Nanobody mutations against an archaeal NADPH-dependent oxidoreductase

A glutamate on a surface loop stands out at this site on an archaeal NADPH-dependent oxidoreductase, placing a negative charge near a helix that presents methionine and leucine side chains. Every structure and binding verdict here comes from computation, not experiment.

Target sequence: MGKVAIWAASTGKNMELAEKFADELKLQGHEADIVDLCGLEFPLFSPKLAATIMPLDGMADLMLRLSSADAWVVCAPEYNGLNPPSLANTVAWLSKEGDDFRALFNEKPVGLATASGGGGEYVITAMRMQFAYLGCTVVGRVVISKSWKEANPESITAVVDSLNKLIS

Starting nanobody: QVQLVESGGGLVQAGGSLRLSCAASGFTVSKYWNAWYRQAPGKQRELVAAILPSVYTSYADFVKGRFTISRGNAKNTVYLQMNSLSVEDTAVYYCATINIISGRRLLFYWGQGTQVTVSS

A model of the two together, with the target as the first chain:
């Protein structure tokens, strides 16, 4: 039916959560593309560094994968009550491409999820704020998975169902 | 009127080189994504190389360092330098410009294609 890119902002439990989303998406007839943000290894963003002409390996591939997707799911850990550096740094670099930093984001359907050791509500709030600010259509339903309690599969399905309504 | 016109294709021996050109009119190539795609008979069209306004580039894995995408902004033209060609590179090569309207709307503009045939 469509293509969904899944941002995996850590290599452990959030990659596992991304794989669960990929399984649900494939079950519903979608193509799923897991993007490993930790594997990008972009340098720490700064305005001075961004102002130089500097090839970033993987940036063009990343932009193509994200722009060609009909929707995104973001799976990120809660680091110290906020989003992880991998996510913040990636968004900073993506938002400097081209003349309109919102072109990639405007109206993009986005689902939010976290696999966190405890709460997860802070990182969900931070991601909702950031992606909504950038112009994304952020789905109200979320998935929070904790170290002692795996995400409810029905919550994963609910996020995917909400994305389906926005894709069509 | 947006137009993309490919040239530089043809017959070449394995191991040889070709340089494809894509002349654009009606828009400035450096403001958009530019890409080369290819389609062999009976196969789906596949990405070969892409270049962003920021000059970042991406290549399909099968390229293996043999091809280079570039732009000549003064001539409003996109190039694909193809070296160490093999029979597997035989295809119609298409120039594409990709305009990202929003996160939900991507517009592709395509050229007519140029045939590349690699003989053993």
């Amino acid at each position: 039916m469509g293509k969904v890119a899944i941002w995996a902002a850590s290599t452990g439990k959030n990659m596992e959560l991304a794989e669960k989303f990929a399984d649900e998406l494939k079950l519903q007839g979608h193509e799923a593309d897991i993007v490993d943000l930790c594997g990008l290894e972009f340098p720490l963003f700064s305005p001075k560094l961004a102002a130089t002409i500097m090839p970033l390996d993987g940036m063009a591939d990343l932009m193509l994968r994200l722009s060609s997707a009909d929707a995104w799911v973001v799976c990120a850990p809660e680091y110290n009550g906020l989003n992880p550096p991998s996510l913040a740094n990636t968004v900073a670099w993506l938002s400097k491409e081209g003349d309109d930093f919102r072109a990639l984001f405007n109206e993009k359907p986005v689902g939010l999820a976290t696999a966190s050791g405890g709460g997860g509500e802070y990182v969900i709030t931070a991601m909702r704020m950031q992606f909504a600010y950038l112009g994304c259509t952020v789905v109200g339903r979320v998935v929070i998975s904790k170290s002692w309690k795996e995400a409810n599969p029905e919550s994963i399905t609910a996020v995917v169902d909400s994305l389906n309504k926005l894709i069509s | 009127q947006v137009q993309l016109v490919e040239s530089g294709g043809g017959l070449v021996q394995a191991g040889g080189s070709l340089r494809l050109s894509c002349a654009a009119s009606g828009f400035t190539v450096s403001k958009y994504w530019n890409a080369w795609y290819r389609q062999a008979p009976g196969k789906q069209r596949e990405l070969v190389a892409a270049i962003l306004p920021s000059v970042y580039t991406s290549y399909a894995d099968f390229v293996k360092g043999r091809f280079t995408i570039s732009r000549g902004n003064a001539k409003n033209t996109v190039y694909l330098q193809m070296n160490s060609l093999s029979v597997e590179d035989t295809a119609v090569y298409y120039c594409a410009t990709i305009n990202i309207i929003s996160g939900r709307r991507l517009l592709f503009y395509w050229g007519q294609g140029t045939q590349v045939t690699v003989s053993s």

The glutamate is target Glu97, which hydrogen bonds to Ser54 in CDR2, the second of the nanobody's three binding loops. CDR1 and CDR2 lie against the target helix running from Met59 to Ser68, while CDR3 reaches the stretch from Ala103 to Pro109. Each mutant is made from, and compared with, the current lead, meaning the best design so far. All mutations are in the binder.

1. W33H replaces the CDR1 tryptophan that rests on target Met63 and Leu64. Predicted binding is reduced, and the mutant has no reliable pose from which to read contacts. Histidine is more polar than tryptophan and probably suits this greasy patch of helix less well.

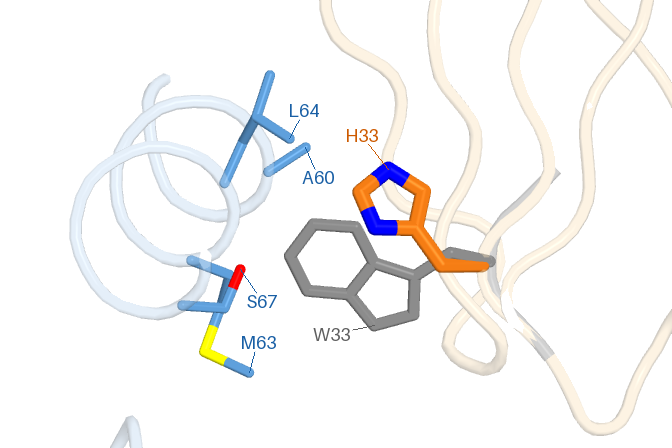
W33H is overlaid on the lead's pose near target Met63 and Leu64, with the old side chain gray, the new one orange and target residues blue. Only one of the repeated predictions is pictured each time, with dashes for its possible hydrogen bonds; the description keeps to bonds found in a majority of the models.

2. S102G removes the side chain of a CDR3 serine that lies against target Asn106. This reduces predicted binding, so the starting design remains the lead. The new interface is uncertain, but glycine may both give up a small contact and make the loop floppier.

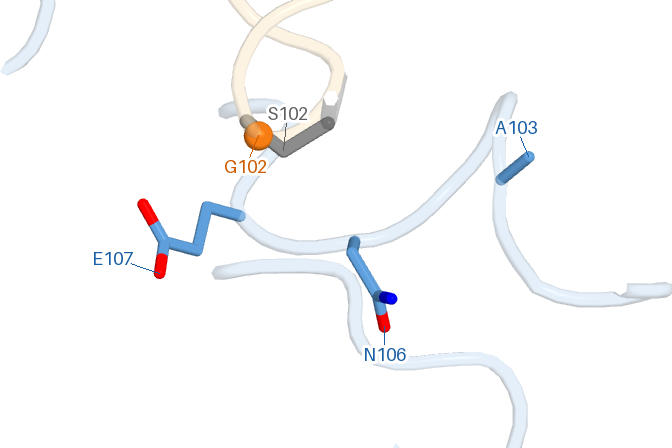
S102G is shown with target Ala103, Asn106 and Glu107.

3. Y56T and S58K change CDR2 together. Binder Tyr56 hydrogen bonds to the backbone of target Met54 and touches Pro55, Leu56 and Met59, while binder Ser58 sits against target Ala60 and Asp61. Predicted binding is reduced, with no dependable placement of the nanobody. Lysine might seem a natural partner for Asp61, yet it may be too long for the space. Either mutation could be responsible.

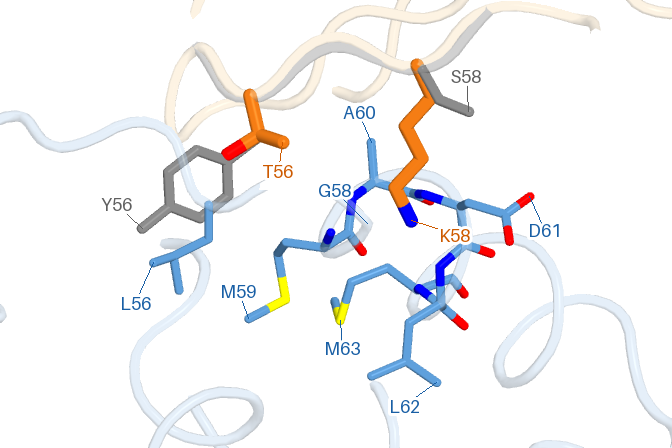
Y56T and S58K are overlaid on the lead's pose beside target Leu56, Met59, Ala60 and Asp61.

4. Y56S changes only that tyrosine, removing the ring that lies along target Pro55, Leu56 and Met59. Predicted binding is greatly improved, and this mutant becomes the current lead. Binder Ser56 keeps the contact with target Met59 and hydrogen bonds to the backbone of Leu56 instead of Met54. A hydroxyl on a short side chain probably lets CDR2 settle against the target backbone without having to accommodate a bulky ring.

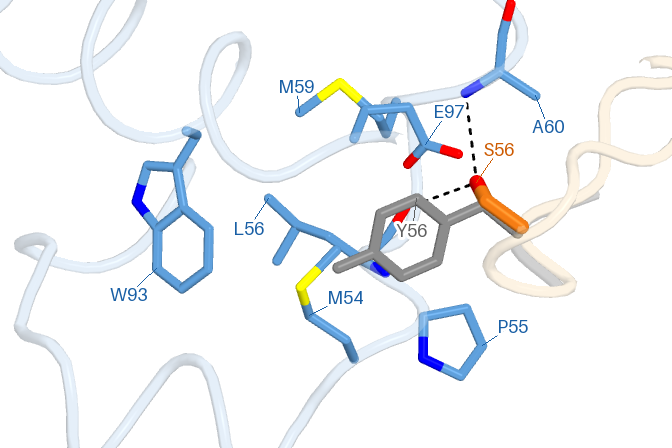
Y56S is shown among target Met54, Pro55, Leu56, Met59 and Glu97.

5. P53R, S102Y and R104Y span two loops. Binder Pro53 grazes target Glu97, Ser102 touches target Asn106, and Arg104 lies along target Glu107 while hydrogen bonding to the backbone of Leu166. The result is a large reduction in predicted binding, and no trustworthy pose emerges. Losing arginine's reach and positive charge near a glutamate is one plausible cost, as are losing proline's rigidity and crowding position 102.

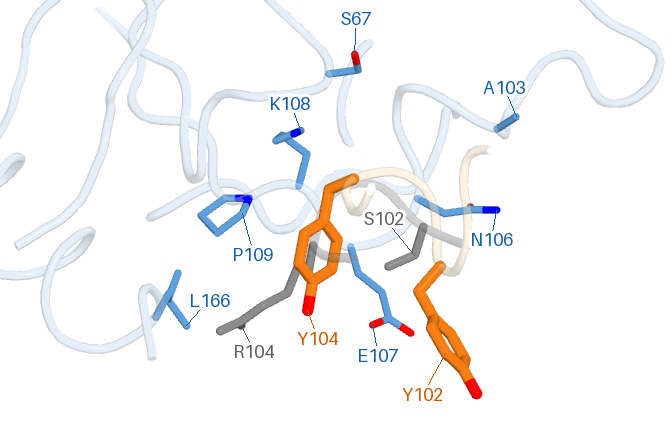
R104Y and S102Y are shown with target Asn106, Glu107, Pro109 and Leu166.

6. W33V shrinks the residue covering target Met63 and Leu64, and S102E puts an acid where serine meets target Asn106. Predicted binding is sharply reduced. The new contacts cannot be assigned with confidence, though the added glutamate may be repelled by nearby target Glu107. Valine also offers less nonpolar surface, and the two effects cannot be separated.

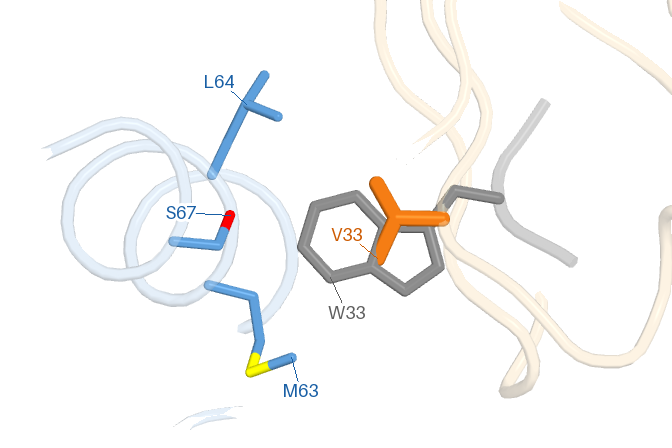
W33V is shown beside target Met63, Leu64 and Ser67.

7. W33D replaces the same tryptophan over target Met63 and Leu64, while V55G removes a CDR2 side chain that touches target Pro55. Together they strongly reduce predicted binding and leave the complex poorly defined. Burying aspartate's charge against nonpolar residues is a likely penalty, consistent with the histidine result.

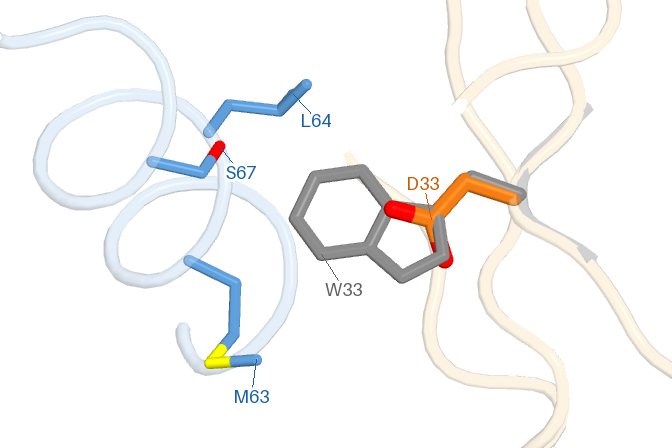
W33D is overlaid on the lead's pose near target Met63, Leu64 and Ser67.

8. W33H, S58A and L106G alter all three loops. The old residues all contact the target helix: Trp33 at Met63 and Leu64, Ser58 at Ala60 and Asp61, and Leu106 at Ser67. Predicted binding is much reduced, without a credible pose. W33H was already unfavorable alone, and trimming the other two side chains may remove further support along the helix.

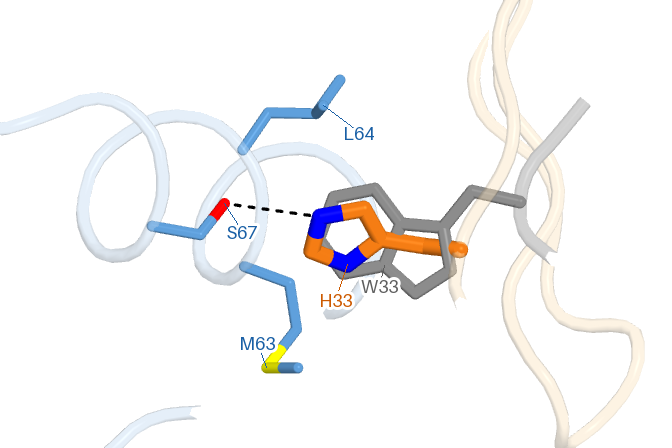
W33H is shown facing target Met63, Leu64 and Ser67.

9. A50Y and G103K enlarge two small residues. Binder Ala50 touches target Leu64. Binder Gly103 uses its backbone to hydrogen bond with the backbones of target Ala103 and Asn106, and also with Lys108. Predicted binding is greatly reduced, and the nanobody's position becomes uncertain. Backbone pairing requires a close approach that lysine could obstruct, although tyrosine might equally crowd the helix.

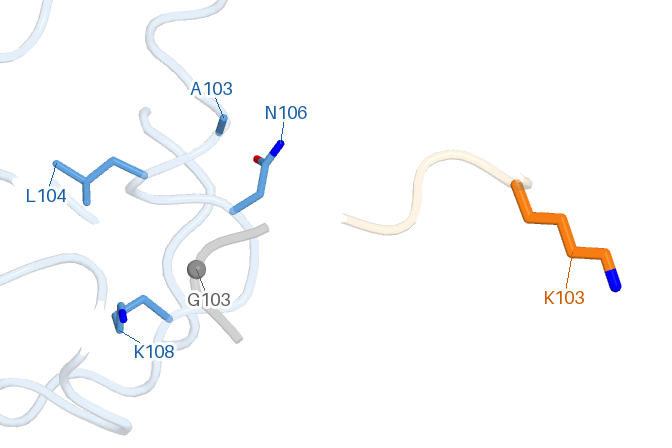
G103K is overlaid on the lead's pose among target Ala103, Leu104, Asn106 and Lys108.

10. V55G, S102T and L106Q change the residues resting on target Pro55, Asn106 and Ser67, respectively. A large improvement in predicted binding follows, and all three pass into the current lead. Binder Thr102 keeps the Asn106 contact and adds packing and a hydrogen bond with target Glu107, whereas Gly55 and Gln106 only brush their former partners. Elsewhere, binder Trp33 gains target Ser67, Ser56 gains target Ala60, and Leu52 loses its packing against target Glu97. Threonine, which adds a methyl group while keeping a hydroxyl, is an appealing explanation, but no mutant tests it alone.

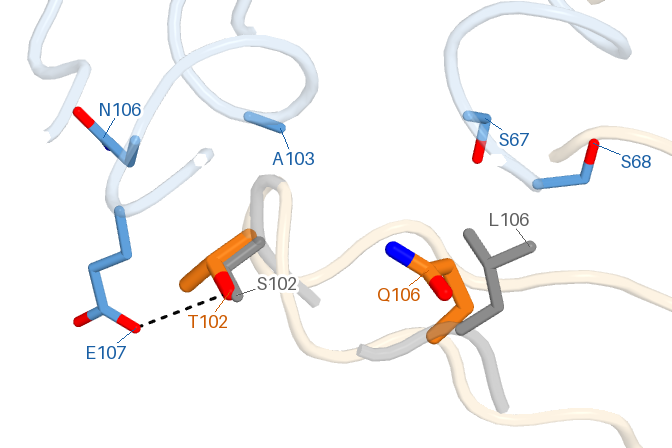
S102T and L106Q are shown with target Ser67, Ser68, Asn106 and Glu107.

11. W33I replaces the tryptophan now spanning target Met63, Leu64 and Ser67, and Q106L restores leucine where glutamine hardly reaches Ser67. Predicted binding is improved, making this the current lead. Binder Ile33 only grazes target Leu64, but Leu106 rests on Ser67 and Ser68, and binder Ile100 also gains Ser67. The hydrogen bond from binder Thr102 to Glu107 is lost, as is Ser56's packing against Ala60. A smaller but still nonpolar residue at 33 may let CDR3 close onto the helix, or the restored leucine may supply the gain itself.

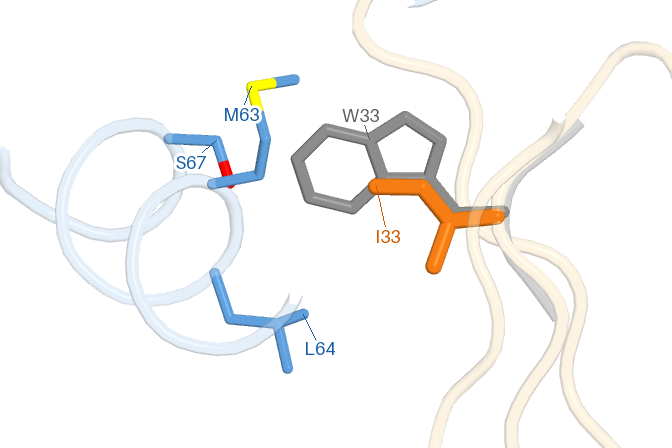
W33I is shown next to target Met63, Leu64 and Ser67.

12. T102S and G103A remove one methyl group from CDR3 and add another. Binder Thr102 touches target Asn106 and Glu107, and Gly103 hydrogen bonds to target Ala103, Asn106 and Lys108. Predicted binding is strongly reduced. The new alanine keeps those bonds and even adds contacts with target Phe105 and Lys108, while Ser102 only skims target Ala103 and Asn106. Lost packing at 102 or backbone strain at 103 may outweigh the added contacts.

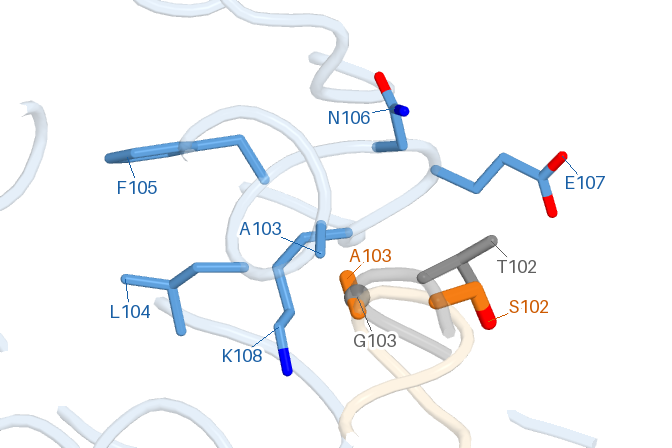
G103A and T102S are shown along the target stretch from Ala103 to Lys108.

13. I33V, G103S and R104L come together. Binder Ile33 lightly touches target Leu64, Gly103 pairs with the target backbone at Ala103 and Asn106, and Arg104 reaches target Glu107 and Leu166. The combination greatly reduces predicted binding. Binder Ser103 loses glycine's hydrogen bonds, and Leu104 lies on target Glu107, Lys108 and Pro109 without bonding to Leu166. Val33 still grazes Leu64, while binder Thr102 loses Glu107 and Ser56 gains Pro55. The likeliest reading is that new packing cannot repay the lost CDR3 hydrogen bonds.

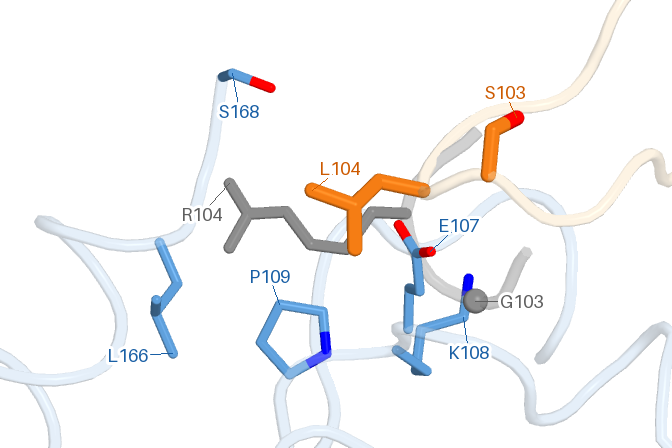
G103S and R104L are shown near target Glu107, Lys108, Pro109 and Leu166, with the lead overlaid on the mutant's pose.

14. I33F, A50R and S56I each add bulk. Binder Ile33 and Ala50 make only glancing contact with target Leu64, while Ser56 hydrogen bonds to the backbone of target Leu56 and Ala60. Predicted binding is again much reduced, and no convincing pose is found. Isoleucine has no hydroxyl to stand in for serine's, and arginine would bring charge near a leucine, so either could contribute, as could the phenylalanine ring.

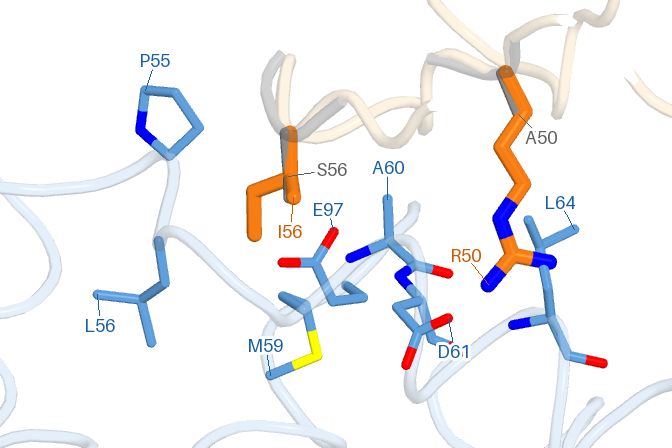
S56I and A50R are overlaid on the lead's pose near target Leu56, Ala60, Asp61 and Leu64.

15. T57V accompanies two CDR3 mutations, I100W and I101W. Binder Thr57 brushes target Ala60, Ile100 sits against target Ser67 and Ala103, and Ile101 just reaches that alanine. Predicted binding is sharply reduced. Binder Trp100 contacts target Met63, Gly98 and Ala103, Trp101 rests on Ala103, and Ile33 settles onto Leu64, while Val57 changes little. However, binder Thr102 loses its packing on target Asn106 and Glu107, and Gly103 loses its backbone bond to Asn106. The large rings probably lever the neighboring part of CDR3 out of position.

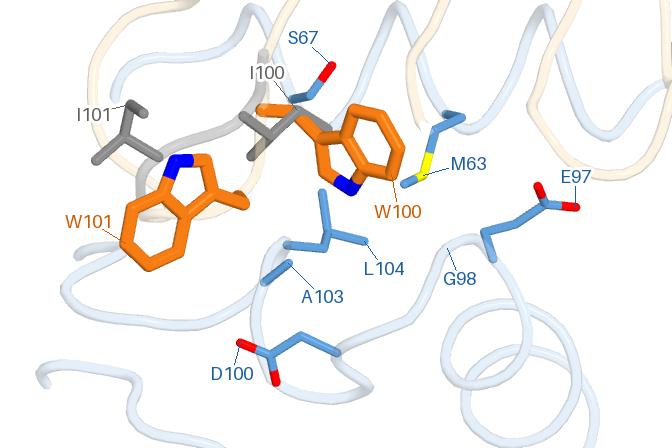
I100W and I101W are shown with target Met63, Ser67, Gly98 and Ala103.

The best design overall is mutant 11, whose predicted binding is greatly improved over the start and whose interface is modelled with confidence. It carries W33I, V55G, Y56S and S102T, with the original leucine back at position 106.

Final sequence: QVQLVESGGGLVQAGGSLRLSCAASGFTVSKYINAWYRQAPGKQRELVAAILPSGSTSYADFVKGRFTISRGNAKNTVYLQMNSLSVEDTAVYYCATINIITGRRLLFYWGQGTQVTVSS

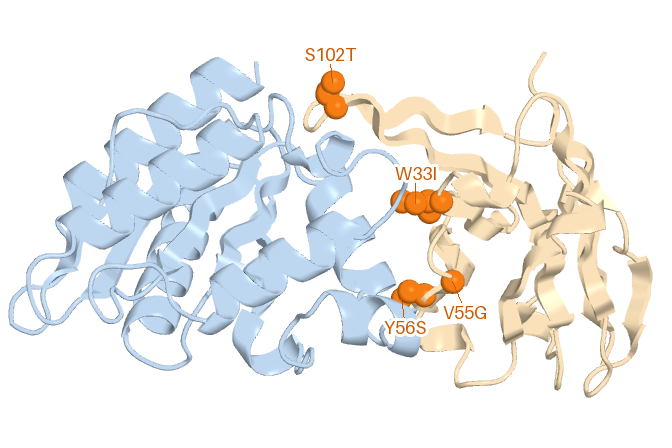
The whole final complex shows the target in pale blue and the binder in pale orange, with side chains that differ from the start as orange spheres.

Against this target, the predictions favor a CDR2 with small hydroxyl side chains. Binder Ser54 hydrogen bonds to target Glu97, Ser56 bonds to the backbone of target Leu56 and Ala60, and Ser58 fits against Ala60 and Asp61. Beside them, binder Leu52 supplies nonpolar packing on target Met59, Ala60 and Met63. Serine at 56 has the firmest support, because its gain was seen in isolation.

In CDR3, they favor glycine at 103 for backbone pairing with target Ala103 and Asn106, flanked by a compact threonine at 102 and an arginine at 104 that reaches the backbone of target Leu166. Aliphatic side chains at binder positions 100 and 106 cover the helix around target Ser67, and position 33 appears to prefer a nonpolar residue, though it need not be aromatic.

The predictions disfavor polar or charged residues at binder position 33 and glycine at 102. On the less certain evidence of combined mutations, they also argue against replacing Gly103 or Arg104, and against large side chains at 50, 58 and 100 to 102. Extra packing appears to be a poor trade wherever it costs hydrogen bonds to the target's backbone.